# Mutating a helical minibinder against phage protein gp55

A tyrosine stood out at the site on gp55, a protein from an Escherichia phage, its aromatic ring set among helices rich in leucine and alanine. This protein was the target for a 68-residue minibinder.

Target sequence: FIAGNVWSNRAWEKRWADRDSAESSQKVNAQTAARMIEQGRIIARDEAVKNAKEKAAAARDASARLAGTVSQLQQQARKLATRLDAAKHTADLAAAVRGKTAGANAAVLADMLGSLAAEAKYYAERSDESYRAGMTCQRIYDSVRESNNQSGASQ

Starting binder: SDKLKEAIDGFEESQEAAIDAGMSEEEIMEVLKEPVENVIDGLLEELPPSAREKIEGRVEEIREVLNS

Backbone model:
Amino acid sequence: FIAGNVWSNRAWEKRWADRDSAESSQKVNAQTAARMIEQGRIIARDEAVKNAKEKAAAARDASARLAGTVSQLQQQARKLATRLDAAKHTADLAAAVRGKTAGANAAVLADMLGSLAAEAKYYAERSDESYRAGMTCQRIYDSVRESNNQSGASQ
Amino acid sequence: SDKLKEAIDGFEESQEAAIDAGMSEEEIMEVLKEPVENVIDGLLEELPPSAREKIEGRVEEIREVLNS
């Protein structure tokens, strides 16, 4: 029976070692799967933020290109209005003879183009402000999350 | 962006030519229809879709003036 005890002890030790190895492998697999799920969530979140930043950068670039062009349109509209107003004063002196206001519609058209350009610039700028407001909300959310972590530790 | 710049230059050229020629109001409006449409198209191309929707009402007002 001494030989049976030795064999039984070796078999018992081997079974415990095999069981411990199987449990260790199951824990590693479960931890790996949990990490992969969490990494997938982080990657998806990071990609959404990246896409939002790229769209906002495109809007800023469009707004910057428009700012110069809108100023050029507004300047041209003011220049035209001034030139037509001067021509209208000259025409008023001659209109005592003819009875016409030849420049009135062109002045209205230039003013309407200037207004259109100003509205275009305004809405391009509002698009960029919507991005900044969204980023501010994200920063506030992140700050609250960090604050809660610190509060949990201290309290 | 080059399309809008070319449209503005064409509009300025047409305005100056029409005024220098002493065109009547009706002649000026007819000559400027295409240049104004080109400026409108160039502006719309520079804007994101959401901003285009915001100015559609003003664009329509200008087109009504051109056709009246």

That tyrosine is target Y123. All complexes were modeled, and the binding outcomes drawn from them are predictions rather than measurements. In each round, a script mutated the best binder so far, called the reference.

## Across the three binder helices

Round 1 made E25N+E61L, in helices 2 and 3. The starting binder could not be placed reliably on the target, so none of its residues had known contacts. Binding-wise, the variant was predicted to be essentially unchanged. Removing both negative charges left its placement unresolved, and the starting binder remained the reference.

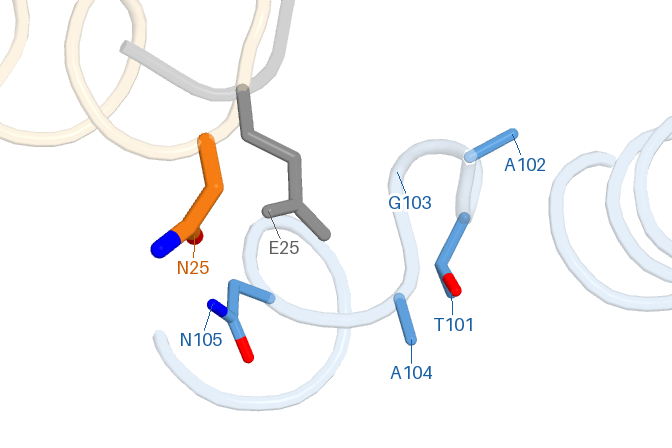
Binder mutation E25N, with the old side chain gray, the new one orange and target residues T101 to N105 blue. The close-ups each come from a single predicted structure, whose polar contacts are dashed; the discussion ignores those that don't recur across predictions.

Round 2 tried I8F, replacing a branched side chain in helix 1 with an aromatic ring. Introduced into the binder, I8F gave a slightly lower predicted affinity. No dependable contacts emerged to explain the dip.

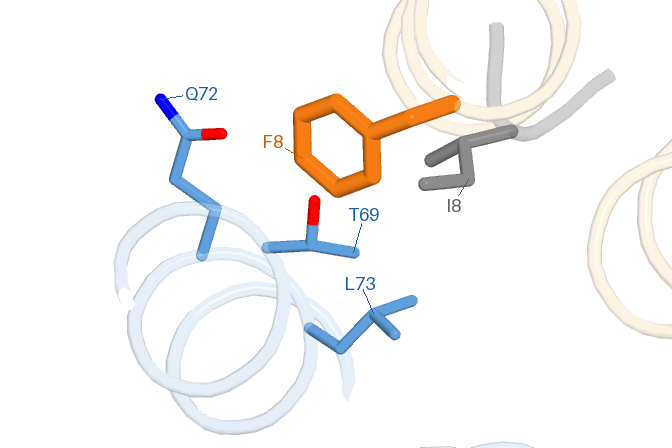
Binder mutation I8F with target T69, Q72 and L73.

Round 3 exchanged the neighboring aspartate for tyrosine, D9Y. This mutant's computed target binding was slightly diminished. It too lacked a settled position, leaving the cause open.

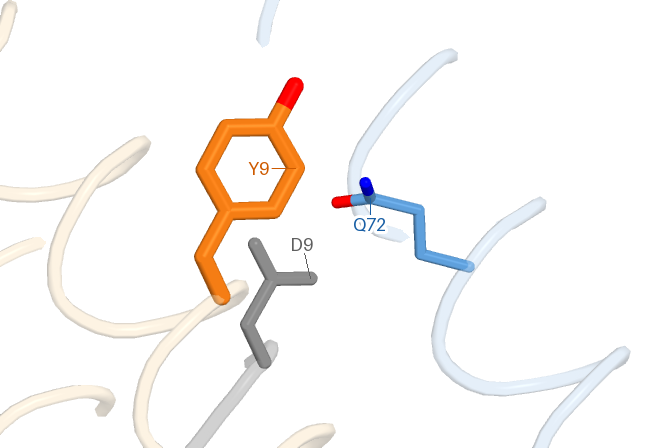
Binder mutation D9Y with target Q72.

Round 4 made M29Y, trading a flexible methionine in helix 2 for a rigid ring. Put simply, the binder was expected to stick less tightly. The model was too uncertain to show whether the added bulk was responsible.

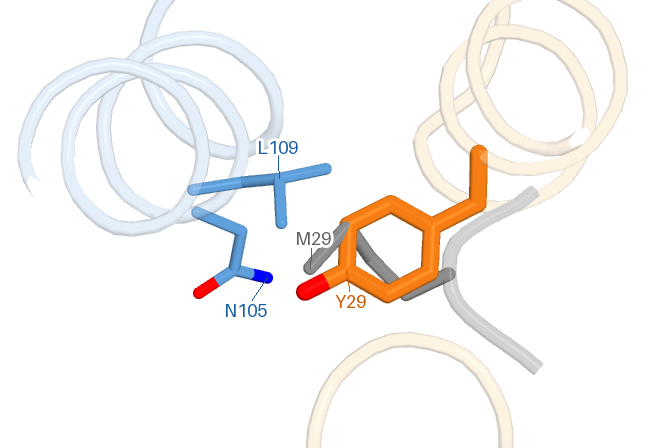
Binder mutation M29Y with target N105 and L109.

Round 5 combined L43F+L47H, replacing leucines in helix 2 and the following loop. The predicted verdict was worse binding. With no reliable complex and neither mutation tested alone, the loss could not be assigned.

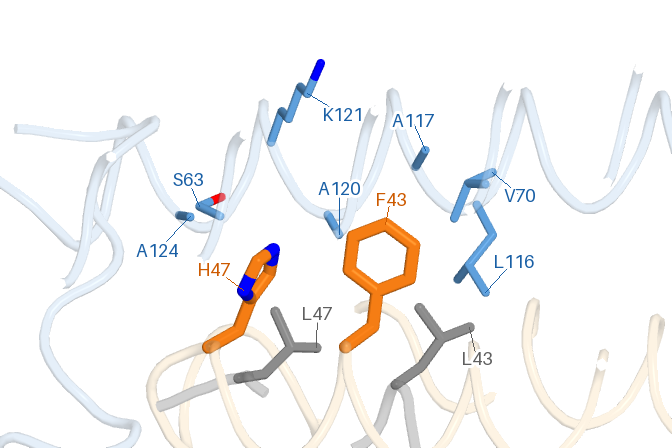
Binder mutations L43F+L47H with target residues including L116, A117, A120 and A124.

Round 6 paired E46Q+V59W, neutralizing a charge in helix 2 and enlarging a side chain in helix 3. In modeled binding, the variant was impaired. Its placement stayed uncertain, and either change could have been responsible.

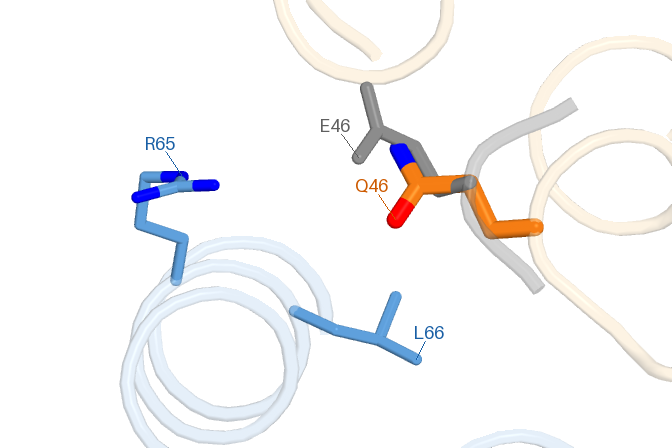
Binder mutation E46Q with target R65 and L66.

Round 7 removed a long, positively charged side chain from helix 3 with R58A. The mutation gave a reduced predicted affinity, again without contacts to account for it.

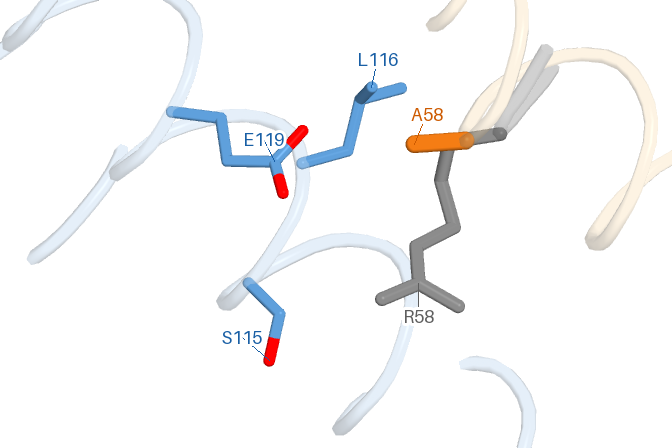
Binder mutation R58A with target S115, L116 and E119.

Round 8 made an acidic position in helix 1 hydrophobic with E12L. The mutant's computed binding was roughly preserved. It found no clear position on the target, and the starting binder was still the reference.

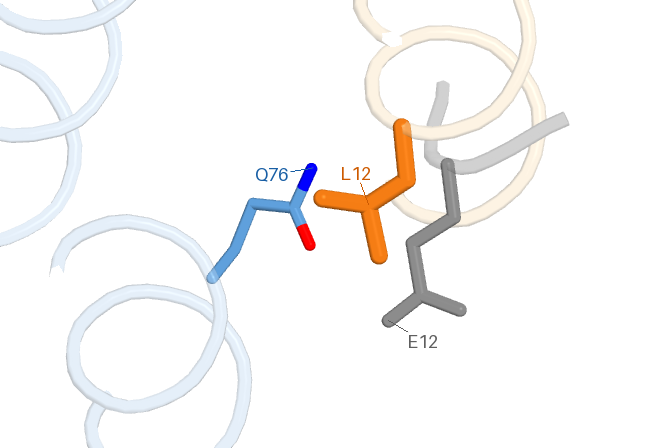
Binder mutation E12L with target Q76.

## The junction of helices 2 and 3

Round 9 made L47I at a loop leucine whose partners were unknown. In plain terms, the binder was predicted to stick more tightly. The complex now took a definite arrangement, with binder I47 resting against target A120. Isoleucine is similarly hydrophobic but branches closer to the backbone, a shape that may have suited the shallow surface around a small alanine. L47I was carried forward.

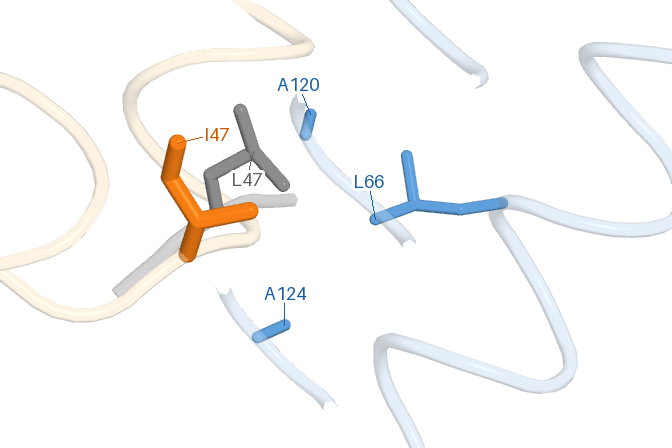
Binder mutation L47I with target L66, A120 and A124.

Round 10 tried S50E early in helix 3, where the serine only grazed target S127. The computed verdict was that binding worsened. The binder could no longer be positioned with confidence, which so marginal a contact did not readily explain. The L47I binder remained the reference.

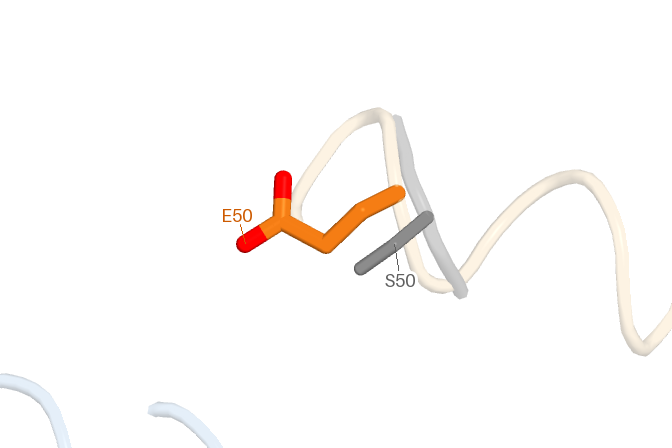
Binder mutation S50E, with the old binder laid onto the new pose and no target residue near enough to draw.

Round 11 made G42A+S50E. Binder G42, in helix 2, had no consistent target contact, while S50 brushed target S127. Binding-wise, the variant was predicted to be greatly improved, and it became the reference.

Neither new residue held a steady contact, but the interface shifted elsewhere. Binder I8, E46 and V65 gained packing against target L73, L66 and L109, respectively. Binder L32, P48 and I55 lost theirs with target L109, A124 and A120. Comparison with round 10 pointed to G42A as the helpful change, at least when E50 was present. Alanine favors a helix more than glycine does, so it may have steadied helix 2 and altered how the bundle sat on the target.

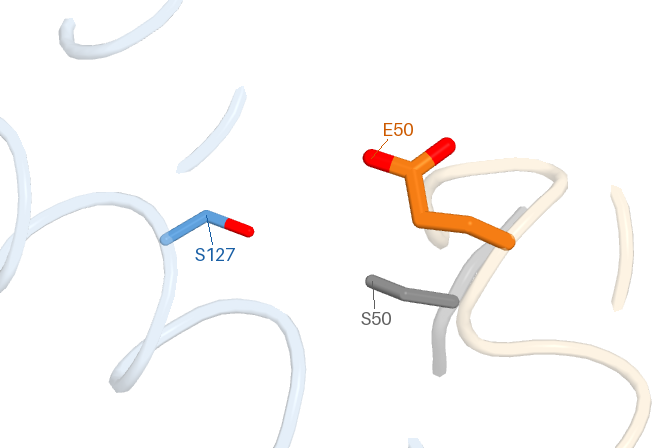
Binder mutation S50E with target S127.

## The surface around target Y123

Round 12 introduced I55K in helix 3, where the isoleucine lay against target L116, E119 and Y123. The mutation gave a severely compromised predicted affinity, and the binder lost its defined placement. Although lysine could in principle pair with target E119, the position probably needed a compact nonpolar group against the leucine and the tyrosine ring. Burying a charge there would be costly. I55 was retained.

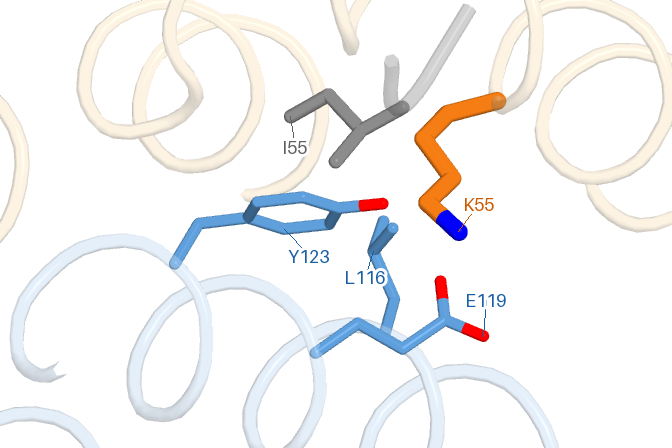
Binder mutation I55K with target L116, E119 and Y123.

## Along the target helix bearing R65 and K79

Round 13 combined E16Q+E46Y. Binder E16, in helix 1, had hydrogen-bonded to target Q76 and formed a salt bridge with target K79. Binder E46, in helix 2, had paired with target R65 and packed against target L66. The mutant's modeled binding was sharply diminished, and no reliable complex remained. Losing both acidic partners for this positively charged stretch was a plausible cause, as was the tyrosine's bulk, but the two mutations were not separated. Neither was kept.

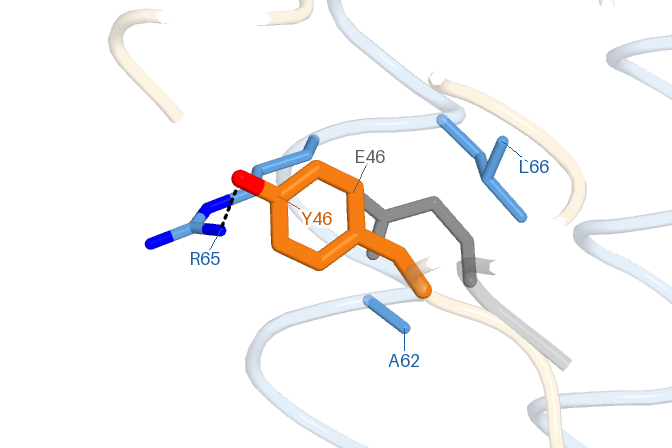
Binder mutation E46Y with target A62, R65 and L66.

Round 14 made D2G at the beginning of helix 1, where the aspartate had no lasting target contact. Put simply, the binder was expected to hold the target more tightly, and D2G joined the reference. The glycine made no steady contact either, so contacts did not explain the gain. A more flexible or less acidic helix end might have helped indirectly.

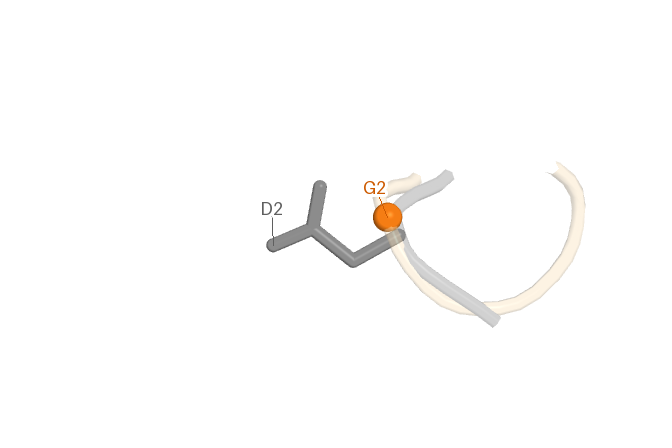
Binder mutation D2G, with no target residue near enough to draw.

Round 15 tried L4W in helix 1, where the leucine leaned on target R65. The predicted verdict was far worse binding. The binder's position became uncertain, and the mutation was dropped. The large indole ring may have crowded target R65, which also paired with binder E46, or disturbed the binder's own packing.

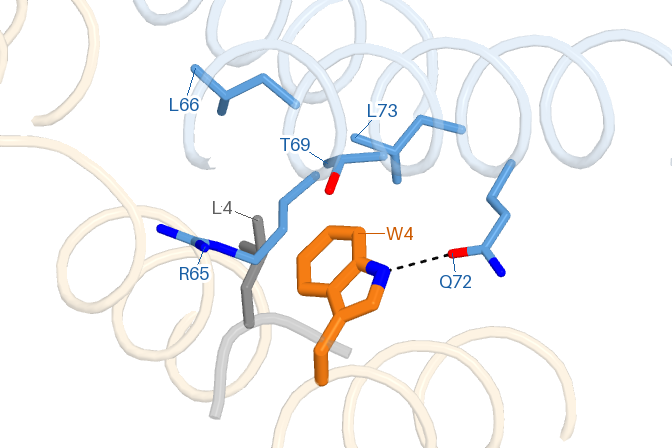
Binder mutation L4W with target R65, L66, T69, Q72 and L73.

## The whole interface

The best design overall came from round 14 and carried D2G+G42A+L47I+S50E. It was predicted to bind far better than the starting binder, and its interface was modeled with moderate confidence.

Final binder: SGKLKEAIDGFEESQEAAIDAGMSEEEIMEVLKEPVENVIDALLEEIPPEAREKIEGRVEEIREVLNS

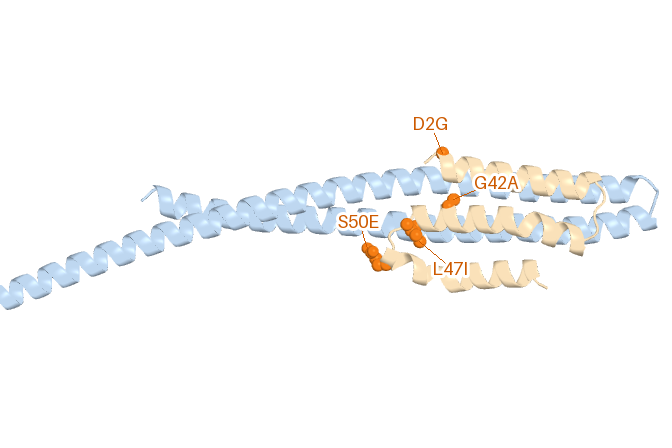
The final complex, with the target pale blue, the binder pale orange and side chains that differ from the start as orange spheres.

The predictions favored a broad hydrophobic face against the target's leucines. Binder I8 and F11 met target L73, while binder F11, V36, V39 and I62 gathered around target L113. Binder L43, I55, V59 and I62 covered target L116. Isoleucine suited binder position 55, beside target Y123, and position 47, against target A120.

Polar residues complemented this face. Acidic binder residues E16, D20 and E46 paired with target K79, R83 and R65, respectively, and binder R58 paired with target E119. Binder D9, E12 and Q15 hydrogen-bonded to target Q72 or Q76. Many of these contacts were never tested individually in a well-placed complex.

For this target, the predictions favored medium-sized aliphatic side chains at binder positions 4, 47 and 55, and acids facing the target's basic residues. Away from direct contact, they favored glycine at position 2 and alanine at position 42, the latter tested only alongside E50. They disfavored lysine at position 55, replacing E16 and E46 together, and adding aromatic bulk at the positions tried, most clearly tryptophan at position 4.